The starting design is an 88-residue helical minibinder modelled against the dual-action ribosomal maturation protein DarP from Ectopseudomonas mendocina.

Target sequence: MSDSYDDFSLEKSKSQVKRELHALQDLGERLTTLKADLLAKLPLTDALRRALAEAPKHTANAARKRHIQFIGKLMREQDIEAILALIDQVDSSTREYNERFHALERWRDRLIGEGDSALEGFVELYPDADRQHLRGLIRHAQHEAAHNKPPAAARKVFKYIRELDEIQRGLR

Starting design: SELEALIEDLIRRLRRARAEGDTQRAQFLFRYVYILTFRRLGELDPEKAERYARILREIAEADPAFASMRRGVRGLERELERRRRARR

Co-folded model of the target and the binder:
Amino acid sequence: MSDSYDDFSLEKSKSQVKRELHALQDLGERLTTLKADLLAKLPLTDALRRALAEAPKHTANAARKRHIQFIGKLMREQDIEAILALIDQVDSSTREYNERFHALERWRDRLIGEGDSALEGFVELYPDADRQHLRGLIRHAQHEAAHNKPPAAARKVFKYIRELDEIQRGLR
Amino acid sequence: SELEALIEDLIRRLRRARAEGDTQRAQFLFRYVYILTFRRLGELDPEKAERYARILREIAEADPAFASMRRGVRGLERELERRRRARR
């Protein structure tokens, strides 16, 4: 193991250890933001579980920084791949949810802005939609927009099309 | 080869996140690839691991969002070269 390396070789090893520790601190900090039911899915040591539960108690910046560094050291003992895989799954699910949410926002805006032509396109994708009900909401939303009223009907359009999407995707 | 398939999938998703401007996600995926390359593939097959390290280096050199990771990736490449030599 110990080759005849100069200070250059030692700096490389220290630099690699520092880079890994920094990544583990970032990962550990991410764990402090996860809900308890997600953390329960991970094979965490008891020490890390206690440190994560204690994290909210450290409200001063310096205390929180020290606690995150402590968590980072504990991360070295963990199943890093399991942690990375769960975080990736959570982030991917959040991104997918946000993309669907934004797609439905675009549909709401098209329905209100384009009226019947957008409605025909929407019903092709969501054949269980109640055309009469949705058309009524759209017209009410258009009226509110034209008179600078709060967009209550627009929120109802979004709520209705979101319910349709959730049912059609098997989420309900 | 399950490990290689995972690394390649993460790289595809890393490239997509960069193209979409999702910097936080891209940086997370970069670190995920880095850790797998260093801790797993680098022990099993340092020569293949060097290939993935070069991909990370190319991204870090081309994209300012990863500038802070350039030293770490160069260190990864040097460590993988050291491990490859040690196996001979």
């Amino acid at each position: 193991m110990s080759d005849s390396y100069d200070d250059f070789s030692l700096e490389k090893s220290k630099s690699q250890v520092k880079r890994e520790l920094h990544a583990l601190q970032d990962l550990g900090e991410r764990l402090t933001t996860l809900k308890a039911d997600l953390l329960a899915k991970l094979p965490l040591t008891d020490a890390l579980r206690r440190a994560l539960a204690e994290a909210p108690k450290h409200t001063a910046n310096a205390a929180r920084k020290r606690h995150i560094q402590f968590i980072g050291k504990l991360m070295r003992e963990q199943d890093i791949e399991a942690i990375l895989a769960l975080i990736d799954q959570v982030d991917s699910s959040t991104r997918e949810y946000n993309e669907r949410f934004h797609a439905l926002e675009r549909w709401r805006d098209r329905l209100i802005g384009e009226g019947d032509s957008a409605l025909e396109g929407f019903v092709e994708l969501y054949p269980d939609a109640d055309r009469q009900h949705l058309r009524g909401l759209i017209r009410h939303a258009q009226h509110e927009a034209a008179h600078n009223k709060p967009p209550a009907a627009a929120r109802k359009v979004f709520k209705y099309i979101r319910e349709l999407d959730e049912i059609q995707r098997g989420l309900r | 080869s399950e490990l290689e398939a995972l690394i390649e999938d993460l790289i595809r998703r890393l490239r997509r996140a960069r193209a979409e401007g999702d910097t936080q996600r891209a940086q997370f995926l970069f670190r995920y690839v880095y850790i797998l390359t260093f801790r797993r593939l680098g022990e099993l097959d340092p020569e293949k691991a060097e290939r993935y390290a070069r991909i990370l280096r190319e991204i870090a050199e081309a994209d300012p969002a990863f500038a802070s990771m350039r030293r770490g990736v160069r260190g990864l490449e040097r460590e993988l070269e050291r491990r490859r030599r040690a196996r001979r």

All structures and outcomes here come from computation, not from experiment.

The binder's helix 2 lies across a mostly helical site. Its Phe28, Tyr32 and Ile35 cover a patch formed by target Ile80, Leu84, Ile87 and Asp88, while its Arg31, Arg39 and Arg40 pair with target Asp26, Glu20 and Glu81. From helix 1, binder Arg13 and Glu20 form salt bridges with target Asp88 and Arg95. Helix 4 runs past target Lys12, Gln16 and Arg19. Each design is made from the best design so far and compared with it.

Suppose R78E were present. Would this design become a poorer binder?

Result: No, it is predicted to be about as good as before. In helix 4, binder Arg78 sits near the like-charged target Lys12, whereas Glu78 pairs with target Arg19. Salt bridges elsewhere both form and break, perhaps cancelling out. The starting design stays.

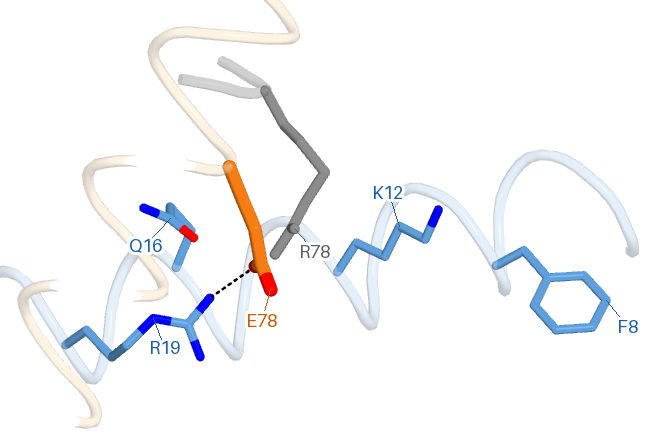
R78E is shown with the old side chain gray, the new one orange, and target Phe8, Lys12, Gln16 and Arg19 blue. Each close-up shows one of several predicted models, with close polar atoms joined by dashes; the description keeps to bonds found in a majority of the models.

Do F28D, Y34L and R82A sacrifice binding strength?

Result: Yes, predicted strength falls sharply, and no reliable pose emerges. Binder Tyr34 and Arg82 only graze the target, but Phe28 rests on target Leu84, Ile87 and Asp88, a greasy and acidic surface likely to reject aspartate. The changes are dropped.

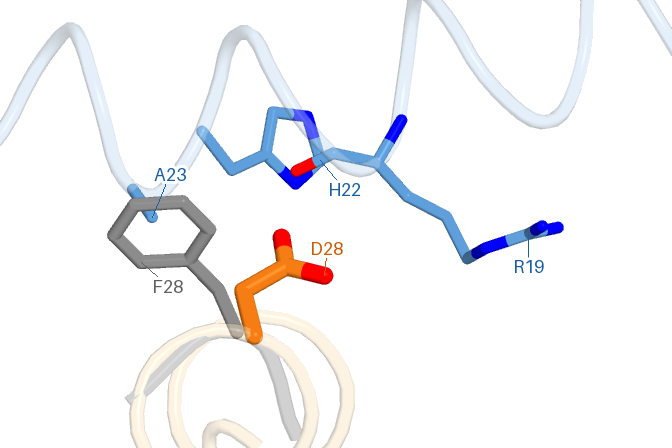
F28D is shown with target Arg19, His22 and Ala23, the old binder laid onto the new pose.

Is the D22E, R71W, G72Q variant an improvement over the best design so far?

Result: Yes, a predicted improvement, and all three changes carry forward. In a binder loop, the longer Glu22 reaches target Arg95 for a salt bridge. In helix 4, Trp71 replaces a positive charge beside target Arg19 with a ring lying against target Lys18 and Arg19. Binder Gln72 hydrogen-bonds to target His22 and the Arg19 backbone, where glycine made little contact. Any of these may contribute.

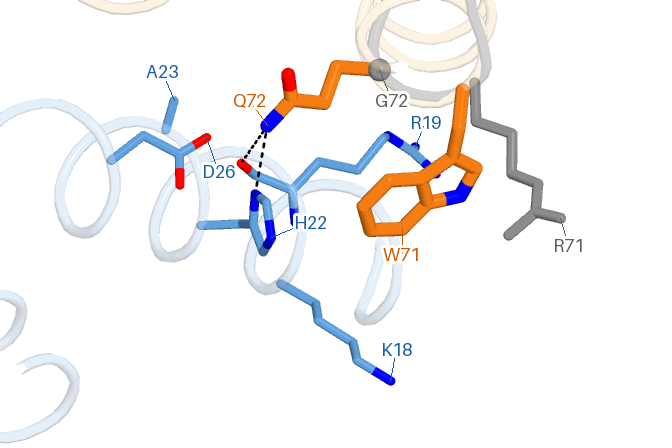
R71W and G72Q appear with target Lys18, Arg19 and His22, the old binder overlaid on the new pose.

How do I35L, F38L and A86R look for binding?

Result: Mildly promising: predicted binding improves slightly, and the changes are kept. In helix 2, Leu35 retains isoleucine's contact with target Leu84 and adds target Ala23 and Leu24, suggesting a better hydrophobic fit. Binder Leu38 touches target Gln16 and Glu20, where phenylalanine touched Glu20 and Ala23. Binder Arg86 finds no lasting partner.

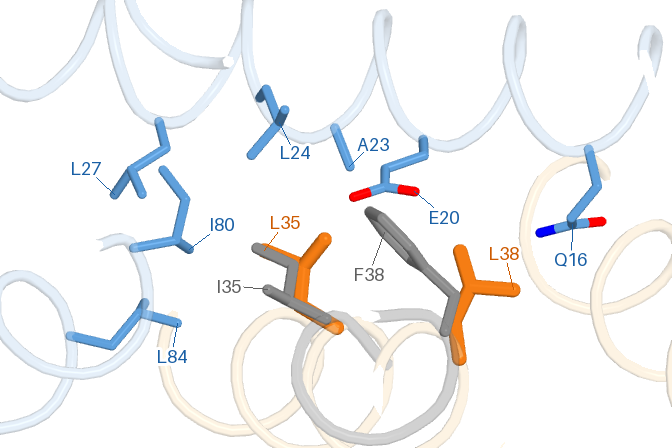
I35L and F38L are shown with target Gln16, Glu20, Ala23, Leu24 and Leu84.

Do F28D, W71R and R86A tend to improve or spoil binding?

Result: They spoil predicted binding badly, leaving no dependable pose, and are discarded. Binder Arg86 has no steady contact to lose, so the likelier causes are the loss of Phe28 from the patch around target Leu84 and of Trp71 from target Arg19 and His22.

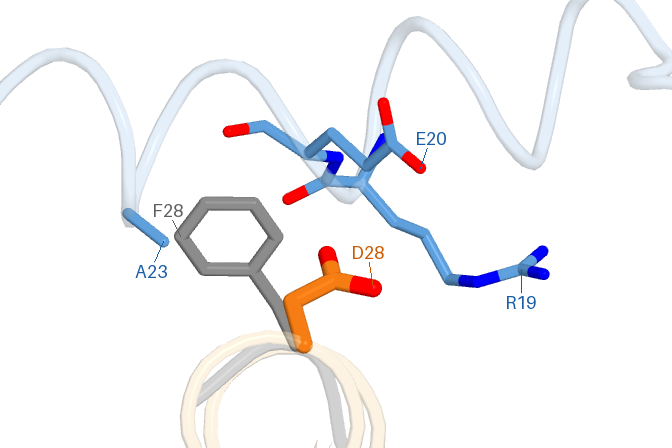
F28D appears with target Arg19, Glu20 and Ala23, the old binder laid onto the new pose.

Suppose Y34L, W71R and G75D were present. Would the binder be poorer?

Result: Yes, far poorer in the prediction, which cannot place it reliably. In the best design so far, which stands, Tyr34 hydrogen-bonds to target Gln16 and touches Ala23, Trp71 covers target Arg19, and Gly75 skims target Gln16 and Arg19. The three effects cannot be separated.

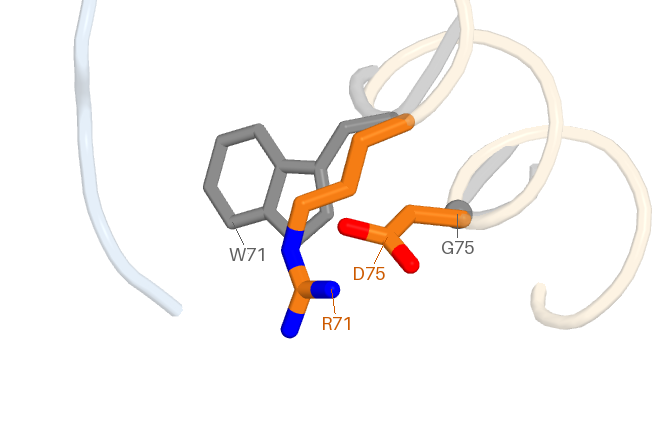
W71R and G75D are shown with the old binder overlaid on the new pose and no target residue close enough to draw.

Do Y32V, Q72T and R82E sacrifice binding strength?

Result: Yes, much of the predicted strength goes, along with any clear pose, so none is kept. Valine is probably too short to replace binder Tyr32 against target Leu84, Ala85 and Asp88. Threonine may also miss binder Gln72's hydrogen bond to target His22, while binder Arg82 has little contact to give up.

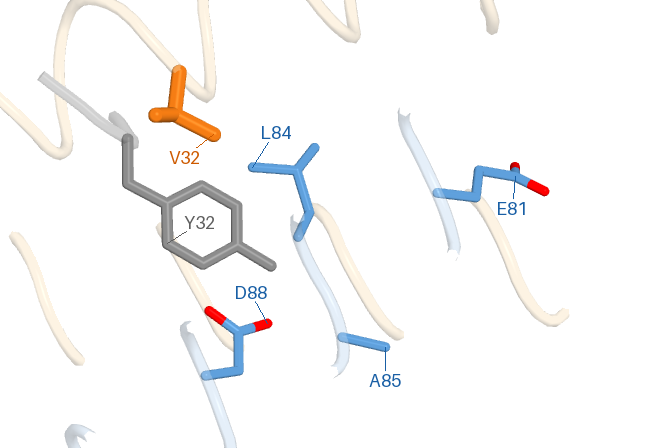
Y32V is shown with target Glu81, Leu84, Ala85 and Asp88.

Is the Y34T variant an improvement over the best design so far?

Result: No, it is a large predicted step backward and is set aside. This change alone leaves the binder without a settled pose. Its Tyr34 reaches from helix 2 to target Gln16 and Ala23. Threonine keeps a hydroxyl but is shorter and less suited to a helix, either of which could explain the loss.

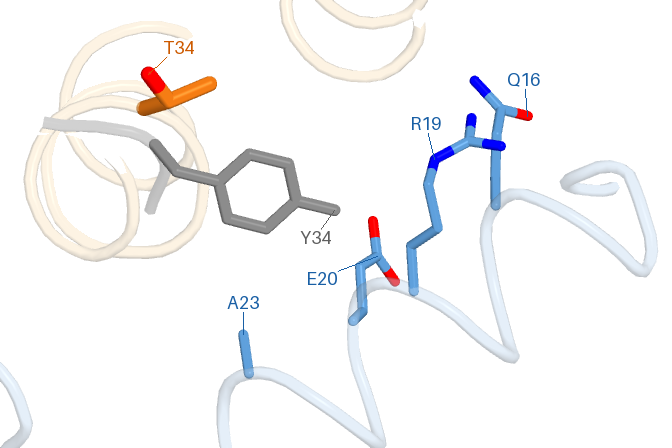
Y34T is shown with target Gln16, Arg19, Glu20 and Ala23.

How do E22D, W71R and G75S look for binding?

Result: Poor; modelled binding deteriorates greatly, and the changes are dropped. Binder Asp22 still pairs with target Arg95, and Ser75 gains a hydrogen bond to target Gln16. Suspicion therefore falls on binder Arg71, which trades ring contacts with target Arg19 and His22 for a like charge beside Arg19.

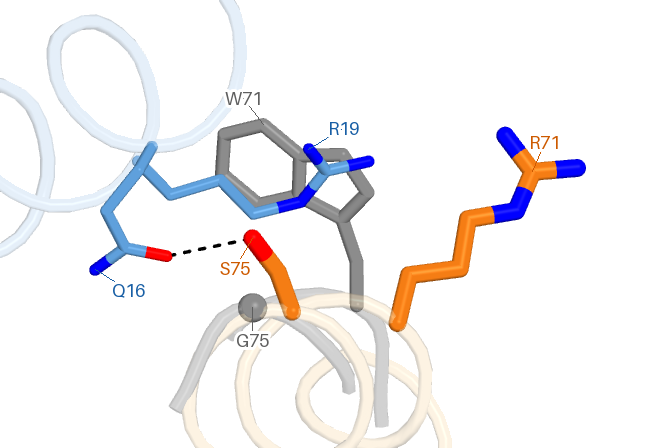
W71R and G75S appear with target Gln16 and Arg19, the old binder laid onto the new pose.

Do R25Q, Y32N and R78Q tend to improve or spoil binding?

Result: They are predicted to spoil it severely, with no trustworthy pose, and are not kept. Replacing binder Arg25 and Arg78 removes like charges near target Arg95 and Arg19, though Arg25 also leans on Arg95. Any relief is plausibly outweighed by putting a small polar asparagine where binder Tyr32 covers target Leu84 and Ala85.

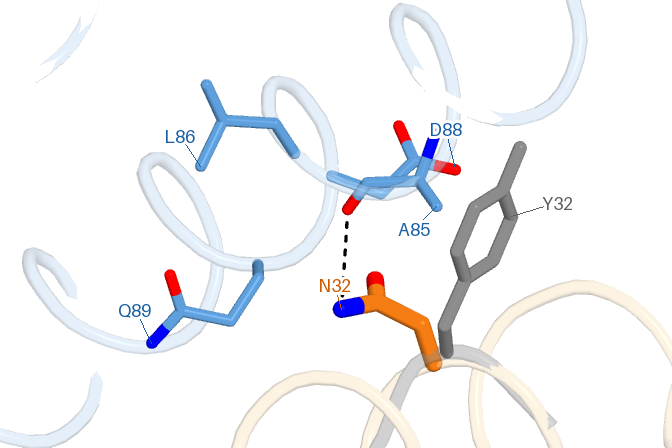
Y32N appears with target Ala85, Leu86, Asp88 and Gln89, the old binder overlaid on the new pose.

Suppose L38S were present. Would this design become a poorer binder?

Result: No, it is predicted to be a better one, and the change carries forward. Binder Leu38 lies against target Gln16 and Glu20. Serine stays against Glu20 and hydrogen-bonds to it, so a small hydroxyl seems to suit this polar spot. Binder Gln72 and Gly75 also gain hydrogen bonds with target Arg19, while Trp71 loses one there and Gln72 loses its bond to target His22.

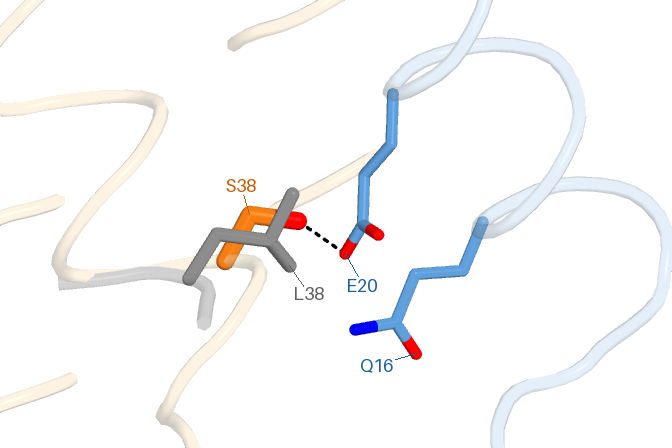
L38S is shown with target Gln16 and Glu20.

Does W71R sacrifice binding strength?

Result: Yes, a great deal of predicted strength, so tryptophan stays. Binder Trp71 rests against target Arg19 and His22, whereas arginine only brushes Arg19. With the change now isolated, the likely reading is that this basic surface accepts a broad neutral ring more readily than another positive charge.

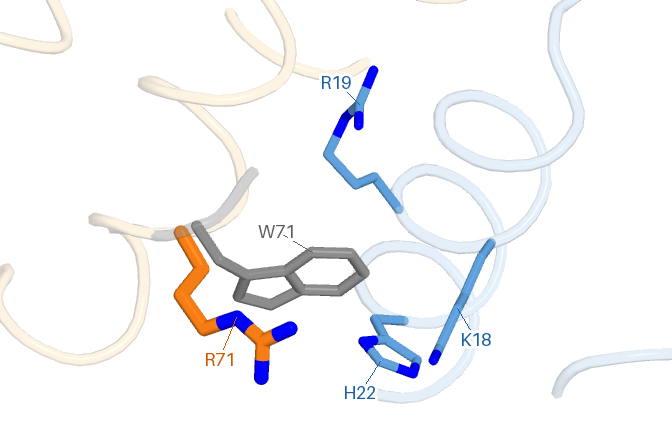
W71R is shown with target Lys18, Arg19 and His22.

Is the R25H, F28D, R82A variant an improvement over the best design so far?

Result: No, it is a predicted step backward and is dropped. Binder His25 lacks arginine's salt bridge to target Asp88 and hydrogen bond to Ser92. Binder Asp28 gives up the patch around target Leu84 and only grazes Arg30, and Ala82 loses target Phe8. The pose shifts, and binder Tyr32 and Leu35 shed contacts too.

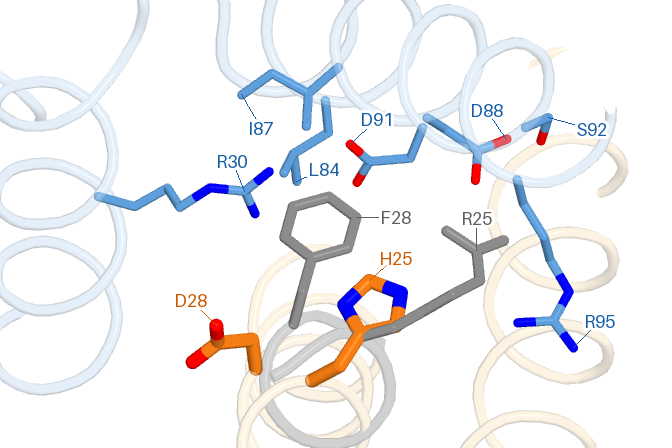
R25H and F28D are shown with target Arg30, Leu84, Ile87, Asp88, Asp91 and Ser92.

How do R25S, S38L and R83E look for binding?

Result: Poor; computed binding deteriorates steeply, no firm pose remains, and none is kept. Serine cannot reproduce binder Arg25's salt bridge with target Asp88, and leucine lacks the hydroxyl that binder Ser38 offers target Glu20. Binder Arg83 hardly meets the target, so contacts say little about its part.

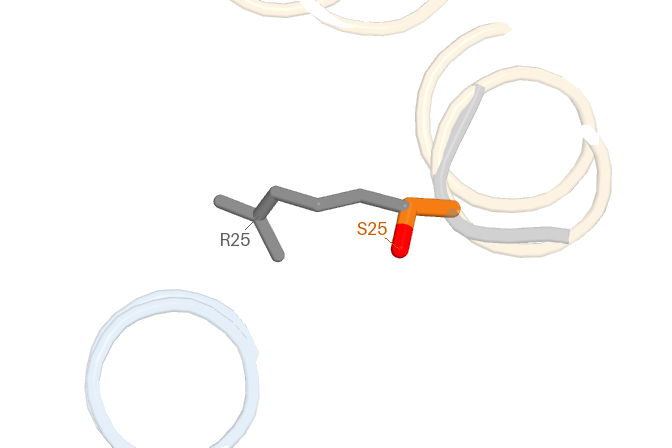
R25S is shown with the old binder laid onto the new pose and no target residue near enough to draw.

Do Y32V, Y34K and G75Y tend to improve or spoil binding?

Result: They spoil modelled binding heavily, leave the placement uncertain and are rejected. The binder loses the rings that cover target Leu84 and Ala23, and gains a bulky one where its Gly75 backbone bonds to target Arg19. Lost packing and crowding may both matter.

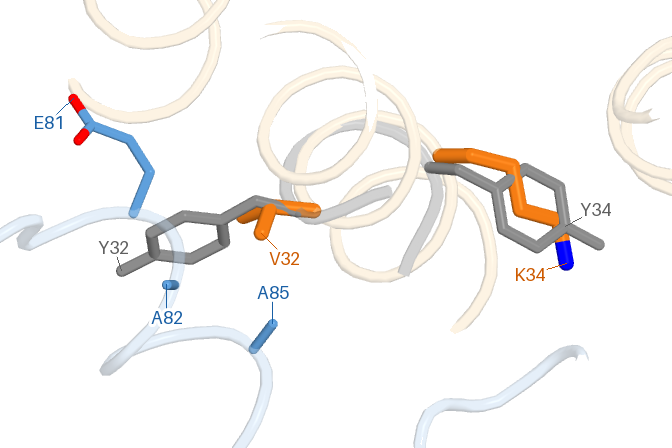
Y32V and Y34K appear with target Glu81, Ala82 and Ala85, the old binder overlaid on the new pose.

Suppose F28N, L41I and W71E were present. Would the binder be poorer?

Result: Yes, it is expected to be far poorer, with no convincing pose, so the best design so far stands. Binder Leu41 has no regular partner. The damage more probably comes from replacing binder Phe28 and Trp71, which spread over the target around Leu84 and Arg19, with smaller polar side chains.

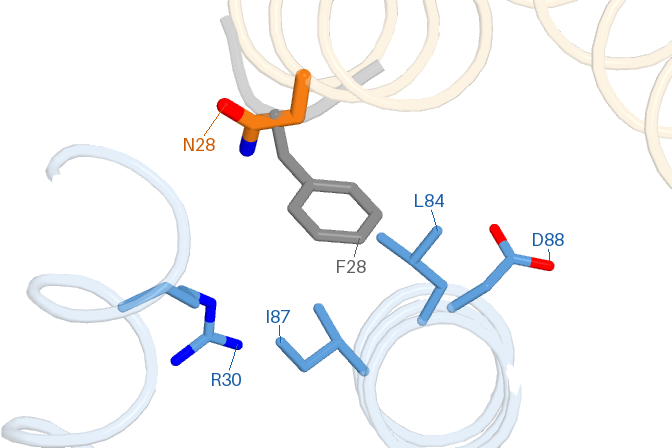
F28N is shown with target Arg30, Leu84, Ile87 and Asp88.

Does G75Q sacrifice binding strength?

Result: Yes, predicted strength drops greatly and the pose becomes unreliable, so glycine stays. The backbone of binder Gly75 comes close enough to hydrogen-bond with target Arg19. A long side chain probably obstructs that approach of helix 4.

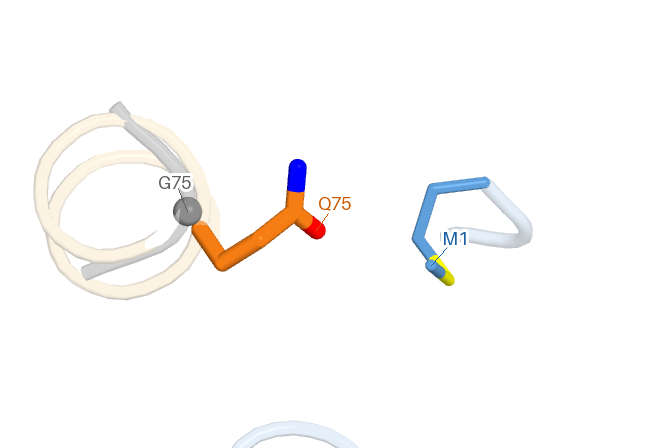
G75Q appears with target Met1, the old binder laid onto the new pose.

Is the E20R, S38L, W71E variant an improvement over the best design so far?

Result: No, it is a computed step backward and is not kept. Binder Arg20 pairs with target Glu99 but meets a like charge at Arg95, reversing glutamate's situation. Binder Leu38 contacts target Gln16, Arg19 and Glu20 but loses serine's hydrogen bond to the last. Binder Glu71 finds no stable partner, so opposite charge alone seems unable to replace the ring on target Arg19.

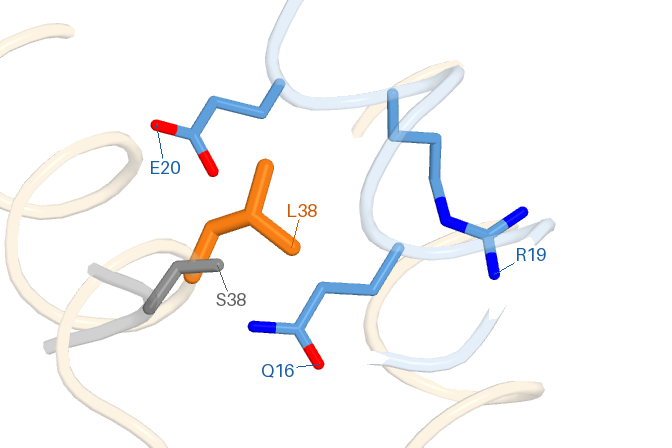
S38L is shown with target Gln16, Arg19 and Glu20.

The best design overall carries D22E, I35L, F38S, R71W, G72Q and A86R relative to the start. It is predicted to bind far better than the starting design, though its modelled interface is only moderately certain.

Final design: SELEALIEDLIRRLRRARAEGETQRAQFLFRYVYLLTSRRLGELDPEKAERYARILREIAEADPAFASMRWQVRGLERELERRRRRRR

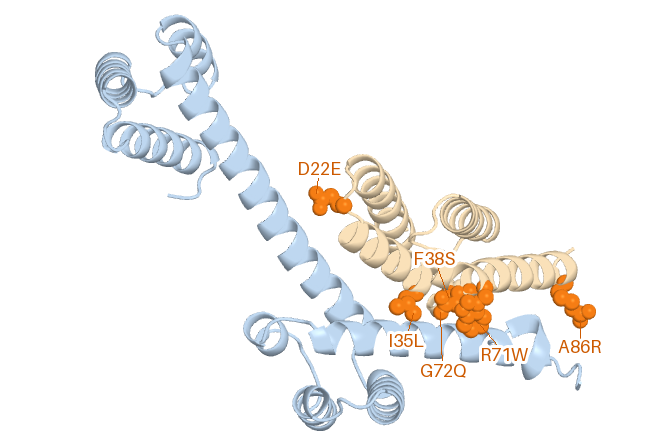
The whole final complex is shown with the target pale blue, the binder pale orange, and side chains that differ from the start as orange spheres.

The predictions favor a binder whose helix 2 covers the target's hydrophobic surface: aromatic Phe28 and Tyr32 around target Leu84, Tyr34 on target Ala23, and Leu35 spanning both spots. Of these, only Tyr34 is tested alone. They also favor a small hydrogen-bonding side chain at binder position 38, facing target Glu20. On helix 4 they favor a broad ring at 71, against target Arg19 and His22, and glycine at 75. Around this core, binder Arg13, Arg25, Arg31 and Arg40 meet target acids, binder Glu20 and Glu22 meet target Arg95, and binder Gln72 bonds to the target backbone, although their individual worth is untested.

The predictions argue against replacing the rings at binder positions 28, 32, 34 and 71 with smaller or charged side chains, against bulk at 75, and against leucine in place of serine at 38. They give little reason to expect that an added salt bridge at the edge, as at 78, will help by itself.